Let's begin with the starting design, a 91-residue minibinder, and the surface it sits on. The target is a GNAT family N-acetyltransferase from an Alphaproteobacterium, perhaps one domain of the full protein; enzymes of this family typically move an acetyl group from acetyl-coenzyme A onto another molecule. Structures and outcomes alike in this talk were computed, and none was measured in a laboratory.

The target chain reads: MQLPYLSDRKSYDDATELMTIFGADAGYEAAARADRSLDLGNHIHFCHWRQIERLIILLADDQPVGTIH

The starting binder reads: SLKELENKIISFIKKQNVSEEIKKQAISIIRDAFKAGKKQLGQVPEDDKEKLKKVKEEIKELILSQLNFIEENAGIKGLEDIKKMVIKMLN

Structure prediction before any mutation:
């Protein structure tokens, strides 16, 4: 796997799971979970869901069609 | 202060010999950790010294865990002095 991504296995697995369940809305779902976690004071979960959101955006941008870098 | 510590970490990351994309991701990780820490610290009553100590320890553990993640996964080395600074400033 090419690593312009700052990630570990768990974050990658969680991101791909969310993309499977929510499709195009996966990024929004991760963002919502991050917001809820921050509001509830769960700072570990906040950082986790922000990591997942970030990774989903990067993985979606890496699609064979329309990815130019 | 937390803001000063955050800025020192970000400045260090910006100087590393890794891609700009990796720097952006590492900086974002650090900003998220400090955002959470600042919010949690702001919720501590000023006269509750026991809770302040507990919250500072939790913020320290979060920031150190994110620094370790960056070190392990971004190829950024030389974080030991930064980790010592985090431990010292959050005691």
């Amino acid at each position: 796997m090419q690593l312009p991504y700052l990630s570990d296995r768990k974050s990658y697995d969680d991101a791909t799971e969310l993309m499977t369940i929510f499709g195009a809305d996966a990024g929004y779902e991760a963002a919502a979970r991050a917001d809820r976690s921050l509001d509830l004071g769960n700072h570990i979960h906040f950082c986790h869901w922000r990591q997942i959101e970030r990774l989903i955006i990067l993985l979606a941008d890496d699609q064979p069609v329309g990815t130019i870098h | 202060s937390l803001k000063e510590l955050e800025n020192k970490i970000i400045s260090f990351i910006k100087k590393q010999n890794v891609s700009e994309e990796i720097k952006k991701q590492a900086i974002s990780i650090i900003r998220d950790a400090f955002k959470a820490g600042k919010k949690q610290l702001g919720q501590v009553p000023e006269d509750d010294k026991e809770k302040l100590k507990k919250v500072k320890e939790e913020i320290k553990e979060l920031i150190l865990s994110q620094l370790n993640f960056i070190e392990e996964n971004a190829g950024i080395k030389g974080l030991e002095d930064i980790k010592k600074m985090v431990i010292k400033m959050l005691n």

In the model, the binder laid its second and third helices against the target. The target offered a loop, Pro4 to Asp8, and helical residues including Leu38, His43, Phe46, Arg50, Arg54 and Leu58. On binder helix 2, Ile22 and Gln25 met target Tyr5 and Leu6, and Gln25 also hydrogen-bonded to the backbone of Pro4 and Leu6. Further along, Asp32 formed salt bridges with target Arg50 and Arg54, Ala36 lay on His43 and Phe46, and Lys39 paired with target Asp39. On binder helix 3, Leu62 covered His43, Ile44 and Cys47, while Phe69 and Asn73 reached the loop at Ser7 and Asp8. Substitutions were then tried one at a time, each on the working design of the moment.

The first variant was Ala26→Phe, on helix 2, and it is predicted to bind much worse than the working design, which stayed as it was. Ala26 had only grazed target Leu6, and Phe26 found no lasting contact of its own. The binder shifted, and neighboring Gln25 lost Tyr5, Leu58 and its hydrogen bond to the backbone of Leu6. A likely reason is that the ring was too bulky for this spot.

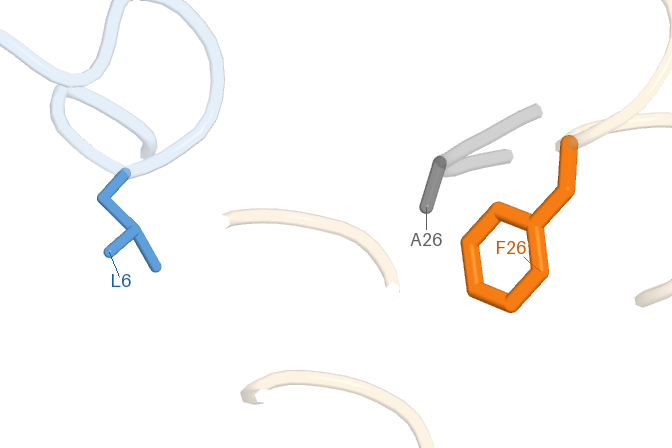
Close-up of Ala26→Phe, with the old side chain in gray, the new one in orange and the target's Leu6 in blue. In every panel, a dashed line is a polar contact in that particular model; a bond that most other predictions lack is treated as absent in the text.

Next came Glu58→Phe, at the start of the helix 3 contact region. This variant underperformed the working design in silico by a wide margin, and was not kept. Glu58 had made only slight contact with target His43. With Phe58 the model settled on no dependable pose, so its contacts can't explain the result.

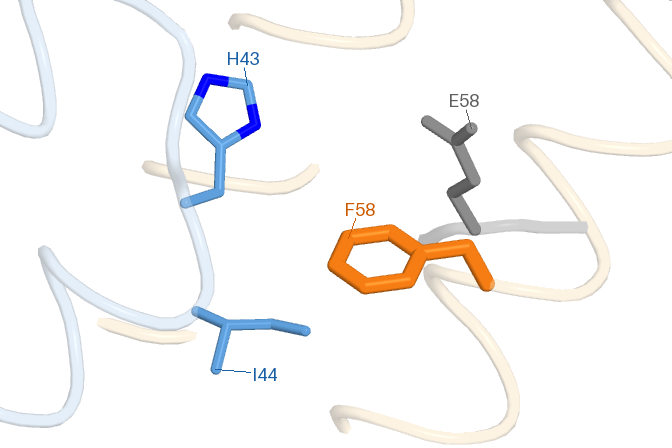
Close-up of Glu58→Phe, with the target's His43 and Ile44.

The variant Leu62→Met, on helix 3, is expected to hurt binding, and the working design stood. Leu62 had rested on target His43, Ile44 and Cys47; Met62 kept His43 and Cys47 but lost Ile44. Both side chains are hydrophobic, so the lost contact with Ile44 may matter more than any change in polarity.

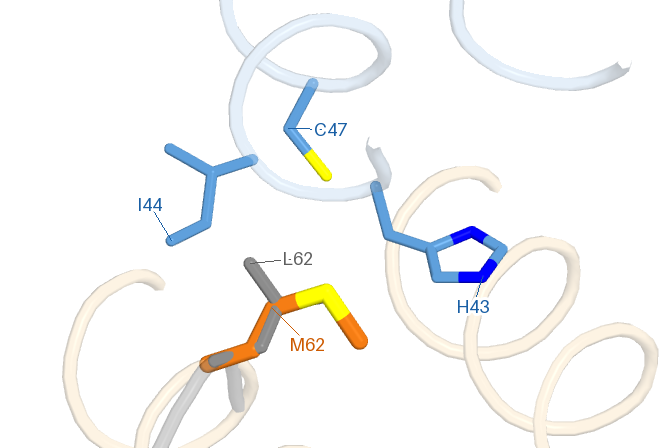
Close-up of Leu62→Met, with the target's His43, Ile44 and Cys47.

With Asn73→Ile, near the end of helix 3, predicted binding was greatly reduced, and the substitution was dropped. Asn73 had sat against Ser7 and Asp8 of the target loop. No trustworthy pose emerged for Ile73, but a greasy side chain facing a polar serine and a charged aspartate is a plausible mismatch.

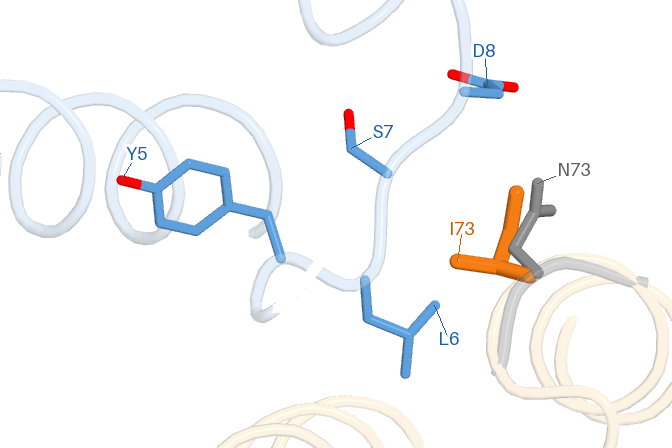
Close-up of Asn73→Ile, the variant laid onto the earlier design's pose, with the target's Tyr5, Leu6, Ser7 and Asp8.

Glu21→Ile, at the start of the helix 2 contact region, is predicted to bind better than the working design, and it was carried forward. Glu21 had brushed past target Pro4 and Leu58, whereas Ile21 settled against Tyr5. The likely gain came from replacing a charged side chain with a hydrophobic one beside an aromatic ring.

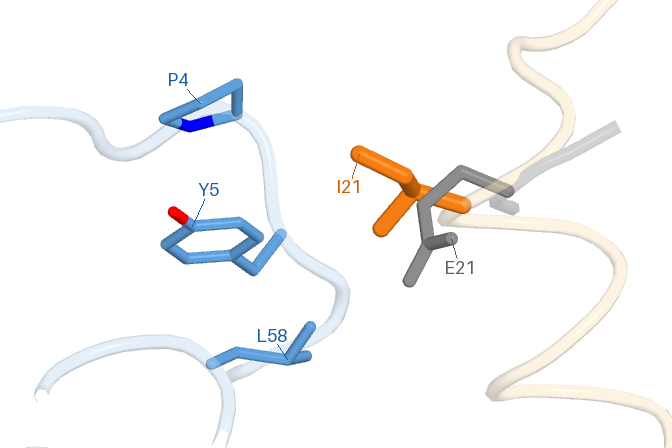
Close-up of Glu21→Ile, with the target's Pro4, Tyr5 and Leu58.

Glu72→Gly, on helix 3, left predicted binding about unchanged, and the working design kept its glutamate. Neither Glu72 nor Gly72 made a lasting contact with the target, which fits the flat result.

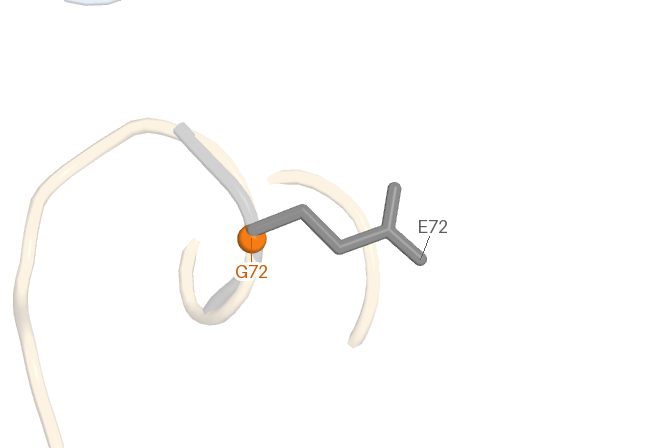
Close-up of Glu72→Gly, where no target residue is close enough to be drawn.

The variant Ala74→Phe, in the loop just after helix 3, is predicted to bind worse, so alanine stayed. Ala74 had touched target Leu6; Phe74 moved onto Pro4 and Tyr5 instead. Meanwhile Ile21, Ile22 and Gln25 all lost Tyr5, although Ser28 gained hydrogen bonds to target Arg50 and Arg54. Perhaps the large ring took over Tyr5 at its neighbors' expense.

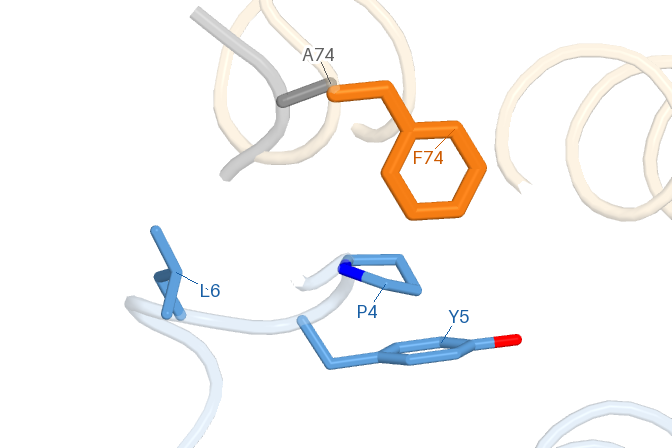
Close-up of Ala74→Phe, with the target's Pro4, Tyr5 and Leu6.

Gln40→Thr, toward the end of helix 2, performed about level with the working design in silico and was not adopted. Gln40 had both packed against target His43 and hydrogen-bonded to it. Thr40, shorter but still polar, did the same, which would account for the lack of change.

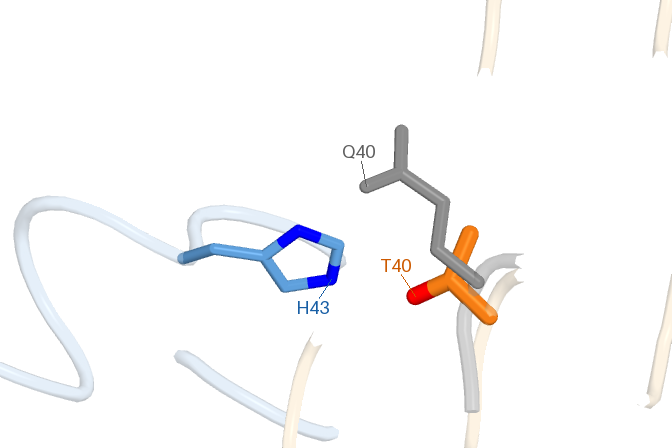
Close-up of Gln40→Thr, with the target's His43.

One turn back on the same helix, Ala36→Ile outperformed the working design in silico, and became part of it. Ala36 had already rested on target His43 and Phe46, and Ile36 kept both partners. Lys39 let go of Leu38 along the way. A larger hydrophobic side chain probably covered the same patch more fully.

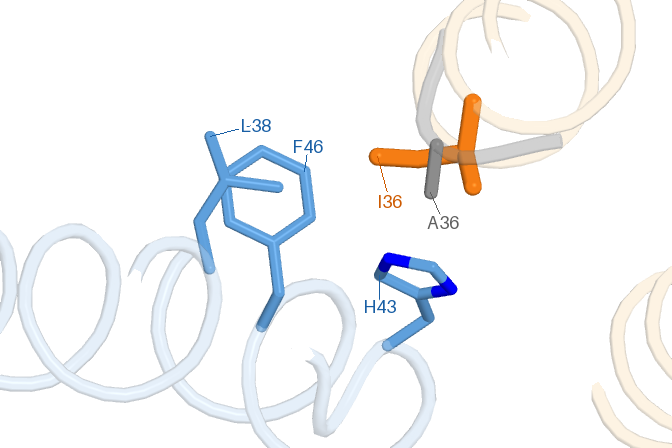
Close-up of Ala36→Ile, with the target's Leu38, His43 and Phe46.

Position 62 came up again with Leu62→Ile, and this time predicted binding was roughly the same, so leucine remained. Ile62 held on to target His43 and Ile44 but gave up Cys47, while Glu58 picked up a hydrogen bond to His43. Set beside the methionine variant, which kept Cys47 and lost Ile44, this suggests that Ile44 is the more valuable partner, though the two were tried on different working designs.

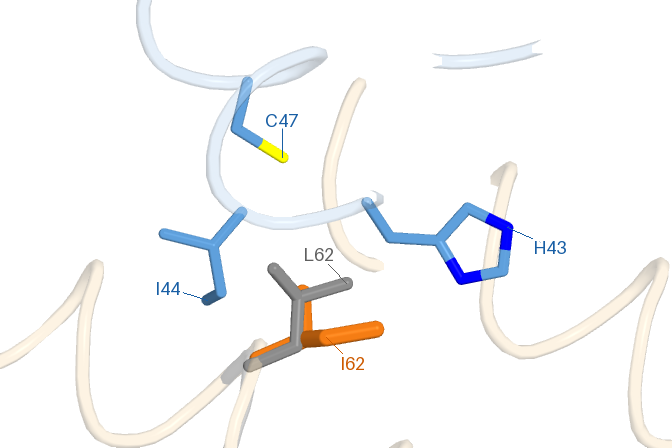
Close-up of Leu62→Ile, with the target's His43, Ile44 and Cys47.

Gln25→Lys, in the middle of the helix 2 contact, is expected to reduce affinity strongly, and was set aside. Gln25 had packed against target Tyr5, Leu6 and Leu58, and its side chain had hydrogen-bonded to the backbone of Leu6. The model gave no reliable pose for Lys25. A positive charge may fit poorly among these largely hydrophobic neighbors.

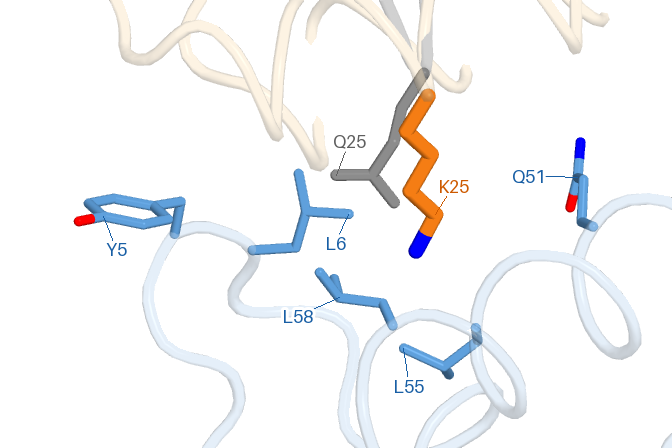
Close-up of Gln25→Lys, with the target's Tyr5, Leu6, Gln51, Leu55 and Leu58.

At position 73, Asn73→His is predicted to bind worse, and asparagine kept its place. His73 still sat on the target's Ser7 and Asp8, just as Asn73 had. The listed contacts therefore don't explain the drop; the bulkier ring may simply have fitted less well.

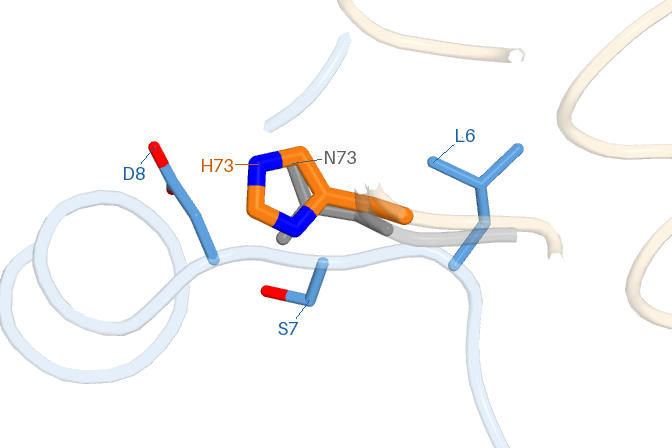
Close-up of Asn73→His, with the target's Leu6, Ser7 and Asp8.

Ile36→Glu returned to the position that had just changed from alanine. The substitution is expected to hurt badly, and isoleucine stayed. Glu36 kept target His43 and reached Leu38, but lost Phe46. Contacts also fell away elsewhere: Ile21 from Leu58, Asp32 from its packing on Arg50, and Ala74 from Leu6. A negative charge is a poor match for a hydrophobic ring such as Phe46, which probably contributed.

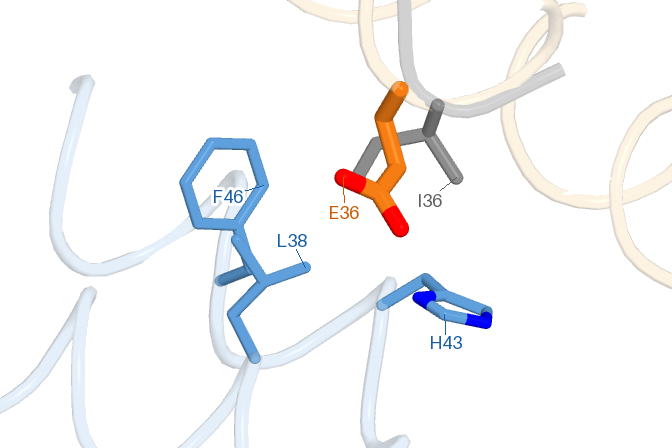
Close-up of Ile36→Glu, with the target's Leu38, His43 and Phe46.

Gln25→Leu is also predicted to bind much worse than the working design, and glutamine was retained. The binder shifted, and Leu25 lay on target Arg54, Ile57 and Leu58 rather than on Tyr5 and Leu6. The hydrogen bond to the backbone of Leu6 was gone, and Ile21 and Ile22 both lost Tyr5. Leucine is about as long as glutamine but can't hydrogen-bond through its side chain, and that loss may have helped to unseat the helix.

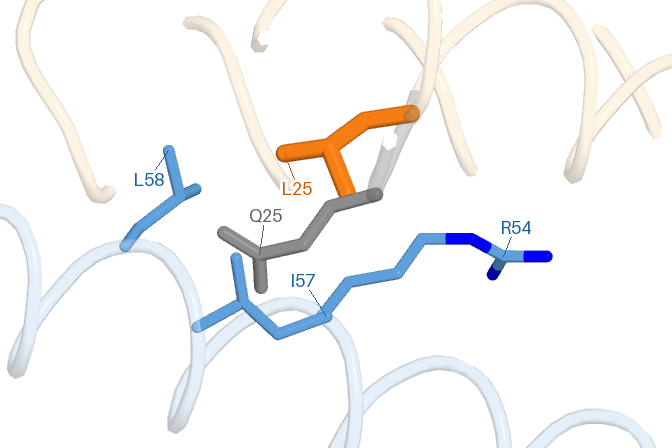
Close-up of Gln25→Leu, the old binder laid onto the new pose, with the target's Arg54, Ile57 and Leu58.

With Gln40→Glu, predicted binding was again about unchanged, and the working design was left alone. Glu40 still packed against target His43 but no longer hydrogen-bonded to it. That hydrogen bond, then, seems to contribute little to the prediction.

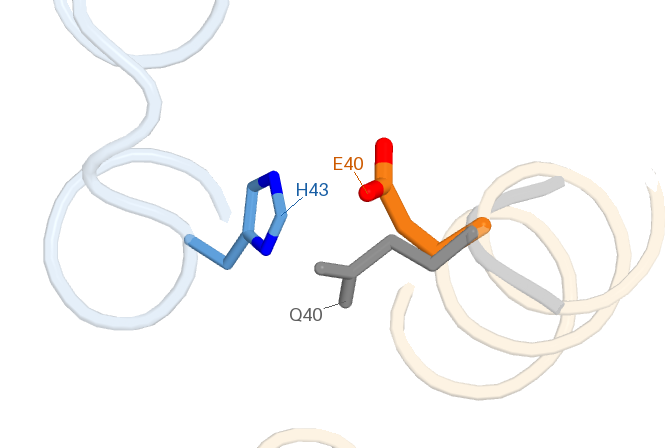
Close-up of Gln40→Glu, with the target's His43.

A third substitution at position 73, Asn73→Tyr, underperformed severely in silico, and asparagine stayed. Tyr73 still touched the target's Ser7 and Asp8. Farther away, however, Leu62 lost His43 and Ile44, and Phe69 lost Gln51, while Ser28 gained a hydrogen bond to Arg54. The bulk of tyrosine may have disturbed how the rest of helix 3 sat.

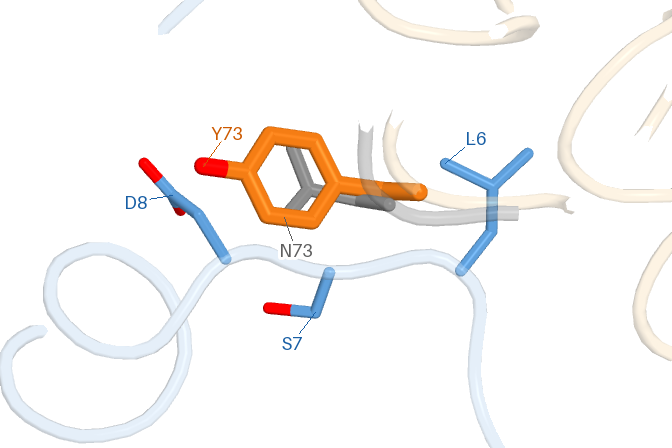
Close-up of Asn73→Tyr, with the target's Leu6, Ser7 and Asp8.

Phe69→Tyr, one turn earlier on helix 3, is predicted to bind much worse, and was not carried forward. Phe69 had packed against target Leu6, Ser7, Asp8 and Gln51. Tyr69 kept all but Ser7 and even added hydrogen bonds to Asp8 and Gln51, while Asn73 lost Asp8. These contacts don't account for so large a drop; the added hydroxyl may have cost more than its hydrogen bonds returned.

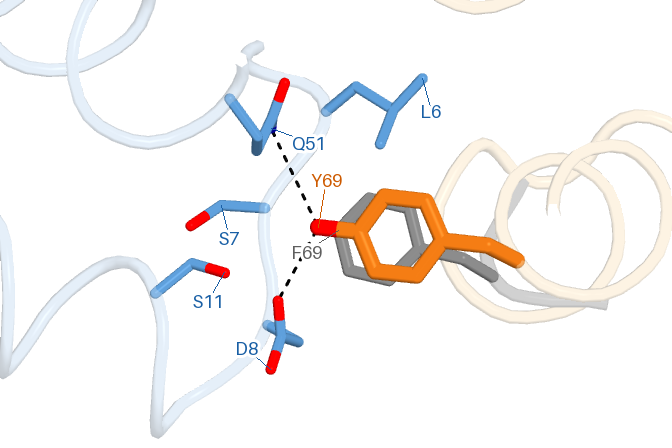
Close-up of Phe69→Tyr, with the target's Leu6, Ser7, Asp8, Ser11 and Gln51.

Ser28→Glu, on helix 2, showed no real change in predicted binding, and serine stayed. Both side chains packed against target Arg54. Opposite charges might have promised a gain, but no salt bridge appeared in the model.

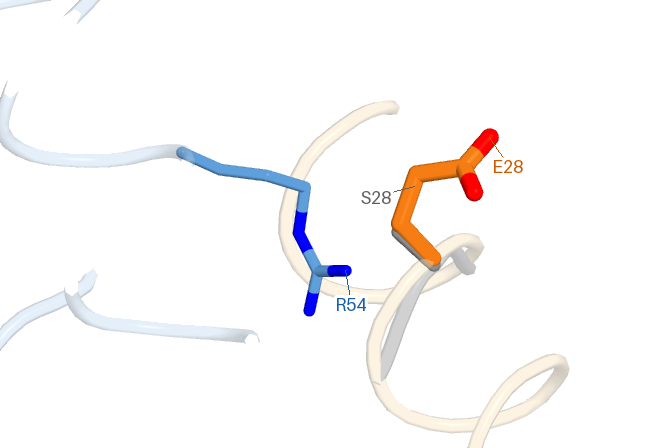
Close-up of Ser28→Glu, with the target's Arg54.

Ile70→Thr, on helix 3, is expected to reduce affinity sharply, and the working design held. Ile70 had only skimmed target Leu6, and Thr70 only skimmed Leu58, yet the binder shifted. Ile29 lost Leu6, and Leu62 lost His43 and Ile44, despite new hydrogen bonds to Arg54 from Ser28 and Gln66. Threonine is smaller and more polar than isoleucine, which may have weakened the support for this pose.

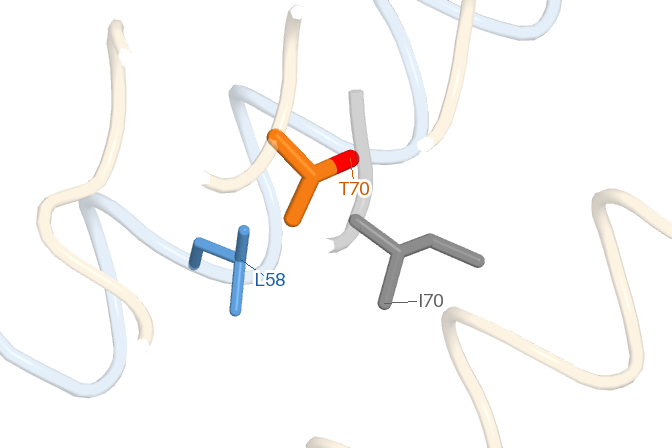
Close-up of Ile70→Thr, the old binder laid onto the new pose, with the target's Leu58.

That leaves the best design overall: the starting binder with Glu21→Ile + Ala36→Ile. It is predicted to bind far better than the start, and its modelled interface is a confident one. Ile21 lay on target Tyr5 and Leu58, Ile36 on His43 and Phe46, and Asp32 kept its salt bridges with Arg50 and Arg54.

The final binder reads: SLKELENKIISFIKKQNVSEIIKKQAISIIRDAFKIGKKQLGQVPEDDKEKLKKVKEEIKELILSQLNFIEENAGIKGLEDIKKMVIKMLN

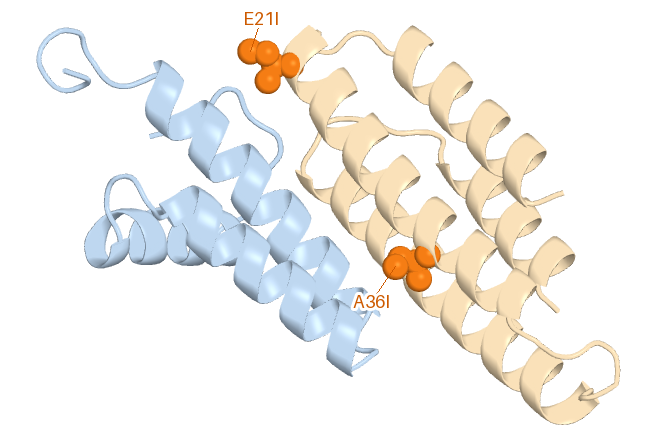
The whole final complex, with the target in pale blue, the binder in pale orange and the side chains that differ from the start as orange spheres.

So what does this target want from a binder? The predictions favor hydrophobic side chains at two places on helix 2: position 21, beside target Tyr5 and Leu58, and position 36, over His43 and Phe46. At 36, isoleucine outperformed alanine, and glutamate did badly. Between them, position 25 favors glutamine, which combines packing with a hydrogen bond to the backbone of Leu6; neither lysine nor leucine could replace it.

On helix 3, position 62 favors a hydrophobic side chain that keeps hold of Ile44, as leucine and isoleucine both did. Position 69 favors phenylalanine over tyrosine, and position 73 favors asparagine over isoleucine, histidine or tyrosine. Position 70 is worth leaving as isoleucine, even though it hardly meets the target.

Some positions look tolerant. Position 40 accepted glutamine, threonine or glutamate, position 28 accepted serine or glutamate, and position 72 lost nothing with glycine. Asp32 was never varied, so its salt bridges look sensible but remain untested.

The predictions advise against large aromatic rings at 26, 58 and 74, and against reading a new hydrogen bond as a sure gain. Several variants added one and were still predicted to bind worse, often as established contacts slipped elsewhere. In these models, keeping the helices well seated counted for more than adding any single contact.